Q: A tryptophan sits on a loop of this target, beside a cluster of histidines. How does a binder make use of such a site?

The target is a DinB family protein from Bacillaceae: MNPYCKSALHQIQVCIETLVKMIDQLEEKDLYVRPAPDKLSVGELLEHIALICEADWRISNEASQDDMEAYYLSVSYQDLTSIREGLLEHFESLCSNYQTLSEKALLTETTSHWGVIYTRYEWLLEIVAHMYHHRGQLHSMLVQCGKDPGLLLFE

The starting design is an 83-residue minibinder: GDRDFDFPNQSDVFRPLFKLLRKAKDDPEAARLLLRIAKKYAKQGNPKAKENIKDELERAAELIKDSHPEIAKEIEEAIEELN

Folding the sequences together gives this model.
Amino acid sequence: MNPYCKSALHQIQVCIETLVKMIDQLEEKDLYVRPAPDKLSVGELLEHIALICEADWRISNEASQDDMEAYYLSVSYQDLTSIREGLLEHFESLCSNYQTLSEKALLTETTSHWGVIYTRYEWLLEIVAHMYHHRGQLHSMLVQCGKDPGLLLFE
Amino acid sequence: GDRDFDFPNQSDVFRPLFKLLRKAKDDPEAARLLLRIAKKYAKQGNPKAKENIKDELERAAELIKDSHPEIAKEIEEAIEELN
């Protein structure tokens, strides 16, 4: 594997391992908690997080707007088990996908359905940033509703 | 109060738009929320993102024009303002 991709995937792995620890402290009823009444519930955010690795891989390979609509409508993670398993499965798939990319394919630019152009390498960096943004969002929500995980969030 | 979303990137905006579109036929509040999100983020997006958001608004207006014509008219006006 390209060593730059290996390092980026390692940072995503750190994010996912800490997310799994947060999930393992929750009960099913926690998924319906909405710390800010007009914003996402814990469950809505966790479902989104669980999809990122697969969704952003599809986007980075030029999935159309219709393709992404069909994908999002085809998946639903409504309990802790499916969220946890989806999160881990999609990360493993992302690792395998980047392992198989040629150097040429990695450095080829692709365009998202909303017009952003990155190399596949930069799309991987976007996934790192995307995952950590939402981990920060989730952590803050859990603290606000009295469910502070008490975890070290980095190695 | 009115529901709102904090979406840091444009891919985050499209997922809730797609889900709200599915609900808009049966739930006029989903149609209004879709319109509010679309207006907020279309102004910030690049031209292709704006075009794609207008597509979702057109689909929403068509979906609800018979059941909620006043909301459909609001959506059509918003599409025109985004031109």

A: Its first helix lies against the tryptophan and the histidines, with its N-terminal loop and third helix adding further contacts. All structures and outcomes here are computed, not measured. Each mutant is compared with the reference, the best design so far, and a change is carried forward only if it improves on that design.

Q: Leu21, in the binder's first helix, only grazes the target's Glu69. Would L21Y help or hurt the interaction?

A: It is predicted to hurt. The mutant has no reliable modelled placement on the target, so there are no contacts to explain why.

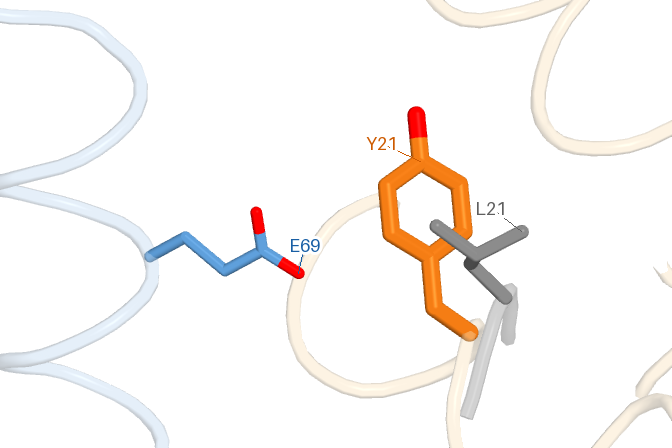
L21Y near the target's Glu69, with the old side chain in gray, the new one in orange and target residues in blue. Dashes in these pictures mark polar contacts in a single prediction; the discussion ignores those that don't recur across predictions.

Q: Pro8, in the binder's N-terminal loop, rests against the target's His133 and His134. Is P8Y neutral as far as binding goes?

A: No, it's predicted to be detrimental. Where this mutant sits is uncertain, though a compact, rigid proline may suit the spot better than a bulky tyrosine.

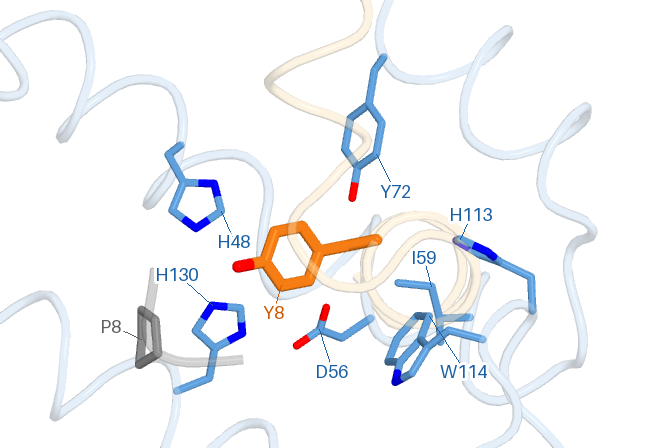
P8Y laid onto the earlier design's pose, with target residues including His48, His113, Trp114 and His130.

Q: Pro16, in the binder's first helix, makes no lasting contact with the target. What is the expected outcome of P16Y?

A: Binding is likely much improved, and this mutant becomes the reference. Tyr16 packs against the target's Leu40, and the binder's Asp4 and Phe5 gain contacts with the target's Lys39. Binder Asn9 loses its hydrogen bond to target Glu126, and binder Asp12 its packing against target His130. The ring probably helps by covering a hydrophobic side chain, and replacing proline may also steady the helix.

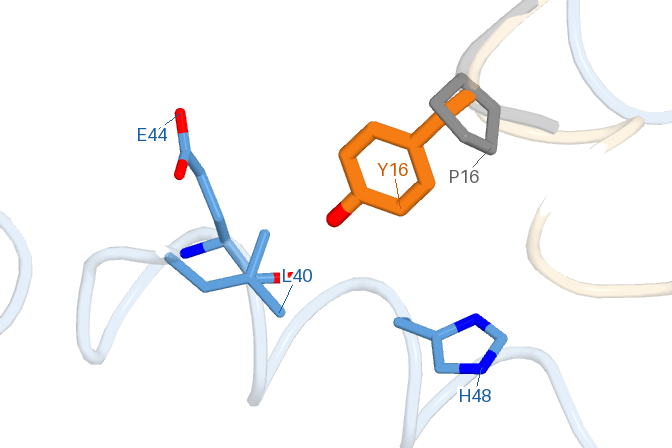
P16Y with the target's Leu40, Glu44 and His48.

Q: Lys19, further along that helix, just brushes the target's Glu47. What happens to binding with K19N?

A: It's roughly unchanged in the prediction. Asn19 finds no steady partner, which suggests that the lysine's marginal contact adds little.

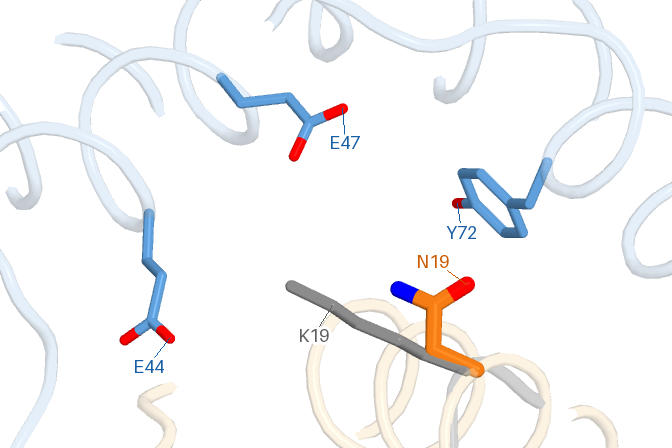
K19N with the target's Glu44, Glu47 and Tyr72.

Q: Phe18, also in the binder's first helix, nestles among the target's Gln65, Met68, Glu69 and Tyr72. Could F18S cost the binder some grip?

A: Yes, the predicted grip loosens sharply. Ser18 reaches only Tyr72, and the binder's Asn52 loses its backbone hydrogen bond to Gln65. New polar contacts elsewhere, including a salt bridge from binder Arg59 to target Asp66, don't compensate. A small hydroxyl side chain presumably cannot replace the broad surface that the ring buries against this target helix.

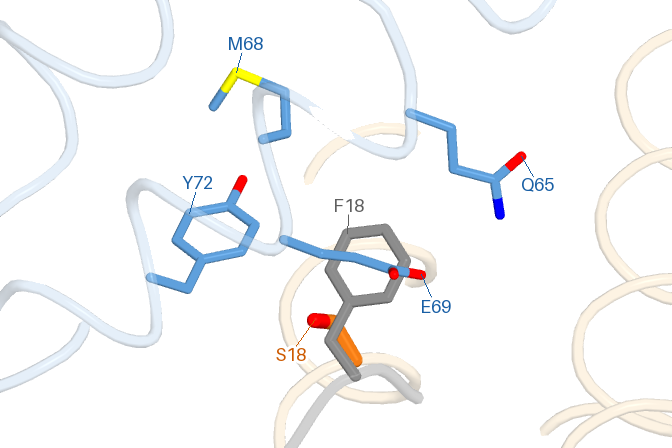
F18S with the target's Gln65, Met68, Glu69 and Tyr72.

Q: Asp2, near the tip of the binder's N-terminal loop, hardly meets the target's Asp38. What's the effect of D2E?

A: Neutral, as modelled. Glu2 is just as peripheral, while the binder's Lys40 comes near the like-charged Lys39 of the target. Lengthening a side chain at the edge while keeping its charge probably matters little.

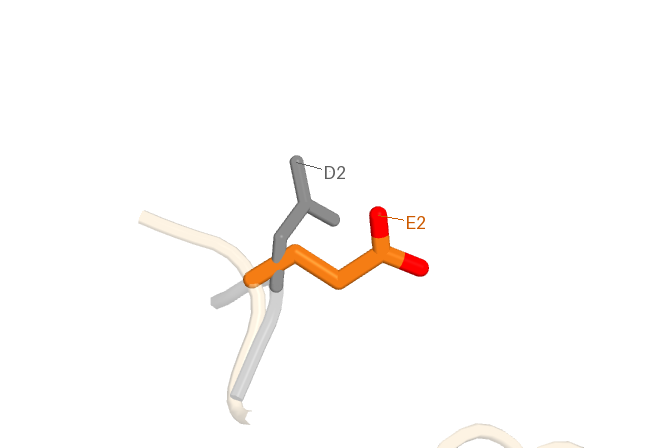
D2E, with no target residue close enough to be drawn.

Q: Arg15, in the binder's first helix, forms a salt bridge with the target's Glu47 and lies against its His48, Leu51 and Tyr72. Would R15M help or hurt?

A: Neither, really, by the prediction. Met15 gives up the salt bridge and Leu51 but stays against His48 and Tyr72. Packing by a long, flexible side chain seems to count for more here than charge.

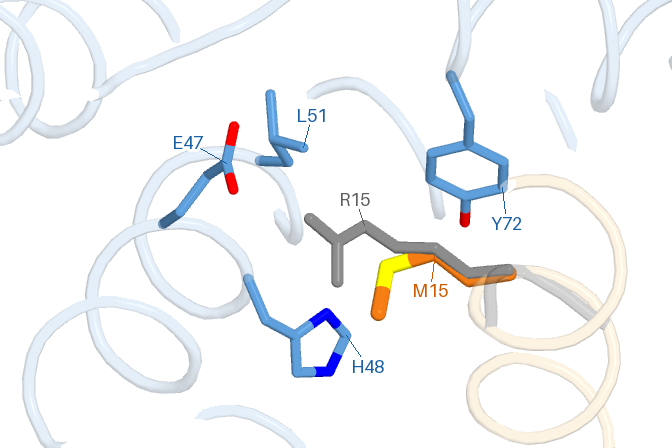
R15M with the target's Glu47, His48, Leu51 and Tyr72.

Q: The binder's loop residue Arg3 pairs with the target's Glu44, touches its Asp38 and sits near its similarly charged Arg34. Is R3K a neutral change?

A: Yes, it's computed to be neutral. Lys3 remains near Arg34 but loses the salt bridge and the Asp38 contact. Those may be worth little, as is common where water competes for charged groups.

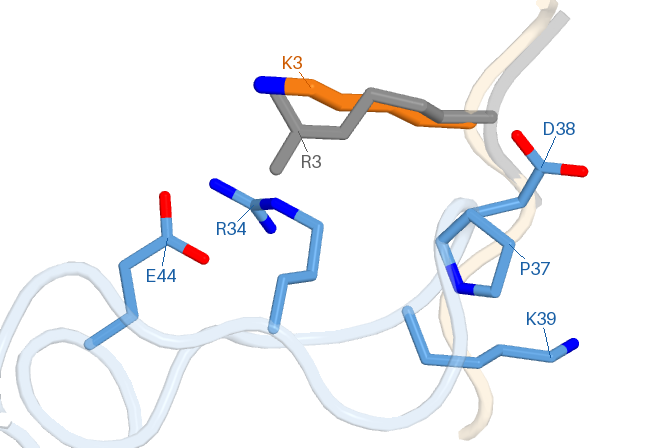
R3K with the target's Arg34, Pro37, Asp38, Lys39 and Glu44.

Q: Arg22, in the binder's first helix, leans on the target's Leu73. How is R22M expected to compare with the reference?

A: Likely comparable. Met22 scarcely reaches Leu73, but the binder's Phe18 picks up that contact while leaving the target's Gln65 and Met68. Hydrogen bonds also shift elsewhere, and the gains and losses may simply cancel.

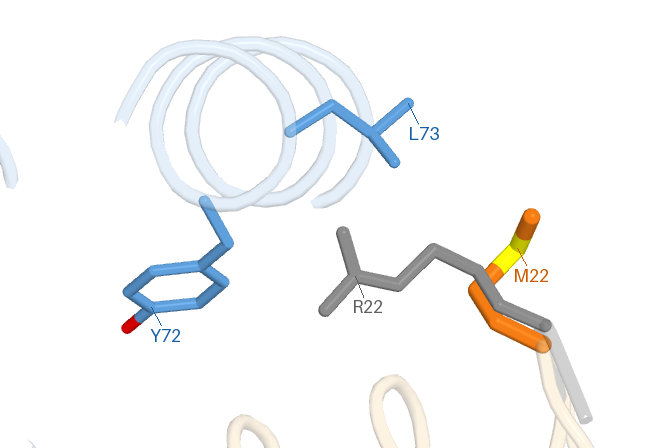
R22M with the target's Tyr72 and Leu73.

Q: Asn46, in the loop before the binder's third helix, hydrogen-bonds to the backbone of the target's Trp114. What happens if we go with N46T?

A: Predicted binding improves, so the reference now carries P16Y/N46T. Thr46 bonds to the same backbone, so the contacts don't explain the gain. Threonine's more restricted side chain might hold the loop in a favorable shape.

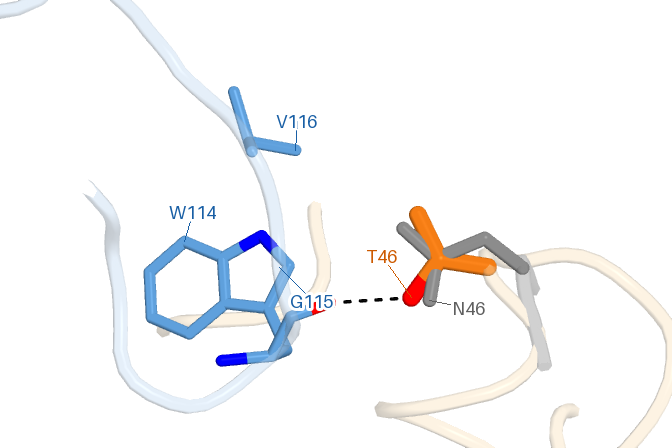
N46T with the target's Trp114, Gly115 and Val116.

Q: Gln10, at the start of the binder's first helix, lies against the target's Trp114. Could Q10V cost some grip?

A: Yes, the modelled grip loosens. Val10 still touches Trp114, but binder Phe5 loses contact with target Asp38, and binder Tyr16 with target Leu40. A short side chain that branches next to the backbone may shift how the helix sits, disturbing packing further away.

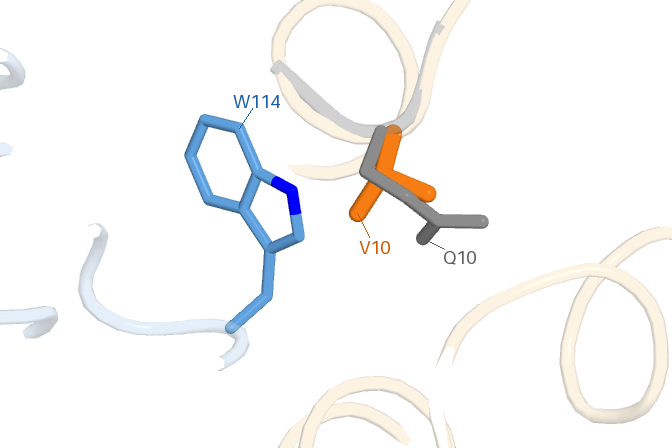
Q10V with the target's Trp114.

Q: In the reference, Asp6 of the binder's N-terminal loop forms a salt bridge with the target's Lys39. What's the effect of D6N?

A: Neutral, according to the prediction. Asn6 hydrogen-bonds to Lys39, apparently an adequate substitute for the charge pair. Elsewhere, binder Asn9 settles against target His130, and binder Phe5 leaves target Asp38.

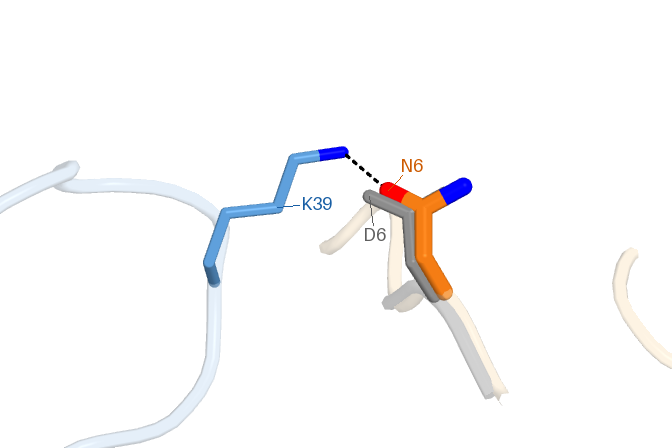
D6N with the target's Lys39.

Q: The binder's loop residue Pro8 still rests on the target's His133 and His134. Would P8Y help or hurt on top of P16Y/N46T?

A: It is predicted to hurt badly. Tyr8 lies against the target's Ala129, His130 and His133 but no longer His134. The binder's Asn9 trades its hydrogen bond to His130 for one to target Glu126, and binder Phe5 loses target Asp38. The large ring finds contacts, but likely at the price of a loop shape that proline supports.

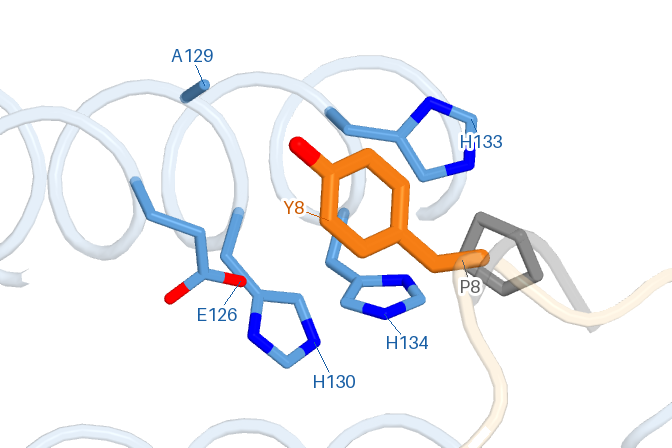
P8Y with the target's Glu126, Ala129, His130, His133 and His134.

Q: Phe14, in the binder's first helix, packs against the target's His113 and Trp114. Is F14H neutral for binding?

A: Yes, neutral as computed. His14 keeps His113 and loses Trp114, but touches the target's Gln65 and hydrogen-bonds to its Glu69. Binder Phe18 shifts from target Gln65 and Met68 to Leu73. The position borders both aromatic and polar residues, so a polar ring can plausibly recover what it gives up.

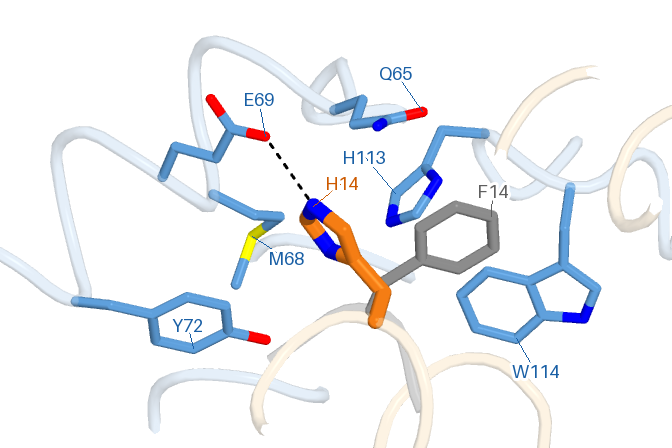
F14H with target residues including Gln65, Glu69, His113 and Trp114.

Q: Glu56, in the binder's third helix, hydrogen-bonds to the target's Gln65 but lies near its negatively charged Glu69. What outcome is expected for E56T?

A: Binding is likely comparable to the reference. Thr56 only skims Gln65, and losing the hydrogen bond may be offset by relief of the repulsion.

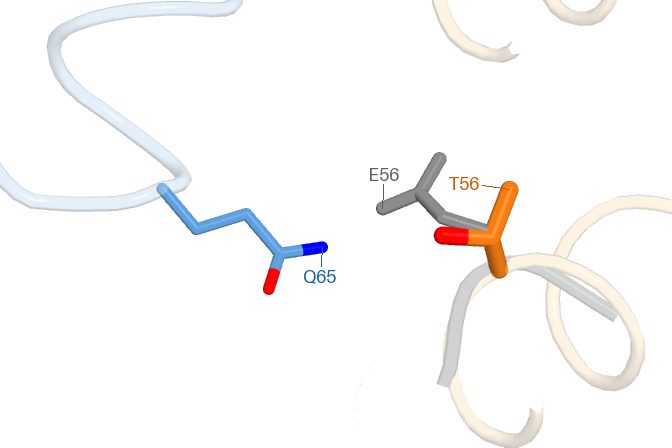
E56T with the target's Gln65.

Q: Back to Gln10, which sets the binder's first helix against the target's Trp114. What happens with Q10F?

A: Nothing much; predicted binding is about the same. Phe10 also lies against Trp114. The binder's Asn9 and Arg59 gain polar contacts with the target's Glu126 and Asp66, respectively, while binder Arg15 loses target Leu51. Glutamine and phenylalanine both reach further than valine and lack its early branch, which may be why either serves.

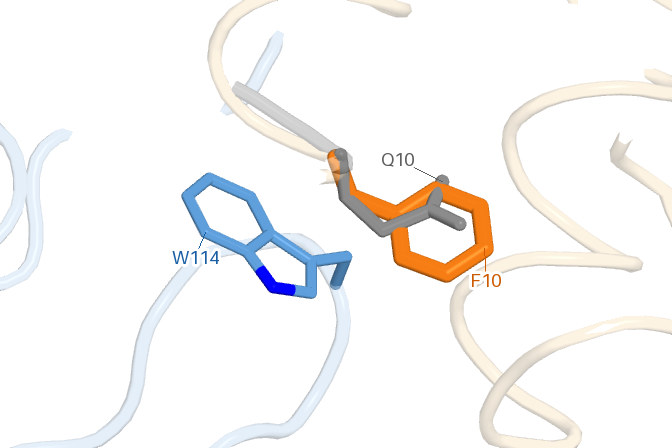
Q10F with the target's Trp114.

Q: Asp12, in the binder's first helix, hydrogen-bonds to the target's His48, His130 and His134, and also packs against His48. Could D12T weaken the binder's hold?

A: Yes, the hold is predicted to weaken. Thr12 keeps only its contacts with His48, and a new hydrogen bond from binder Asn9 to target Glu126 doesn't make up the difference. A carboxylate can probably bridge the histidine cluster in a way that a hydroxyl cannot.

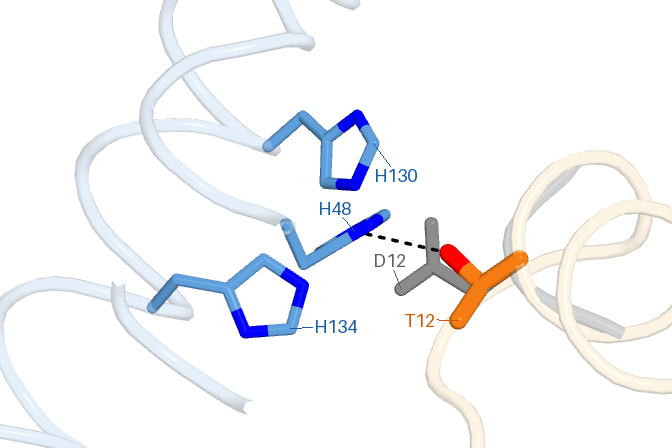
D12T with the target's His48, His130 and His134.

Q: Which design comes out best overall?

A: The P16Y/N46T mutant, which ranks far above the start and has a confidently predicted interface.

Its sequence is: GDRDFDFPNQSDVFRYLFKLLRKAKDDPEAARLLLRIAKKYAKQGTPKAKENIKDELERAAELIKDSHPEIAKEIEEAIEELN

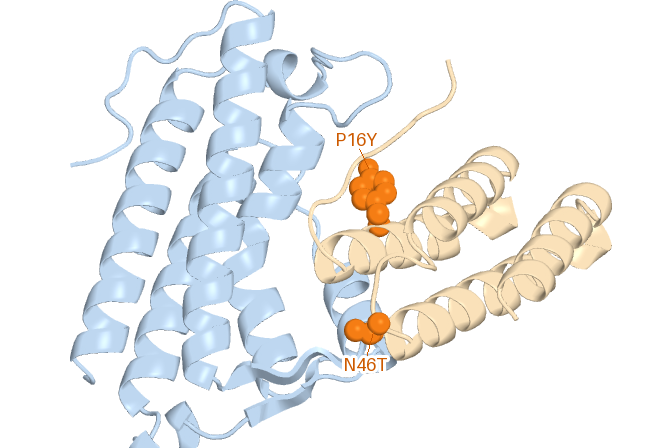
The whole final complex, with the target in pale blue, the binder in pale orange and the P16Y/N46T side chains as orange spheres.

Q: So what does this target want from a binder?

A: The predictions favor a first helix that presents aromatic rings and a well-placed carboxylate. Binder Phe18 covers the target helix around Met68 and Tyr72, binder Tyr16 covers target Leu40, and binder Asp12 bridges the target's His48, His130 and His134. Beside those histidines, they favor proline at binder position 8. Around the target's Trp114, they favor threonine over asparagine at binder position 46, and glutamine or phenylalanine at 10.

There is more freedom elsewhere on the binder. Position 14 accepts phenylalanine or histidine, position 15 accepts arginine or methionine, and the salt bridges from 3, 6 and 15 each appear dispensable when removed singly. The predictions argue against shrinking 18 to serine, keeping proline at 16, or putting threonine at 12, valine at 10, or tyrosine at 8 or 21.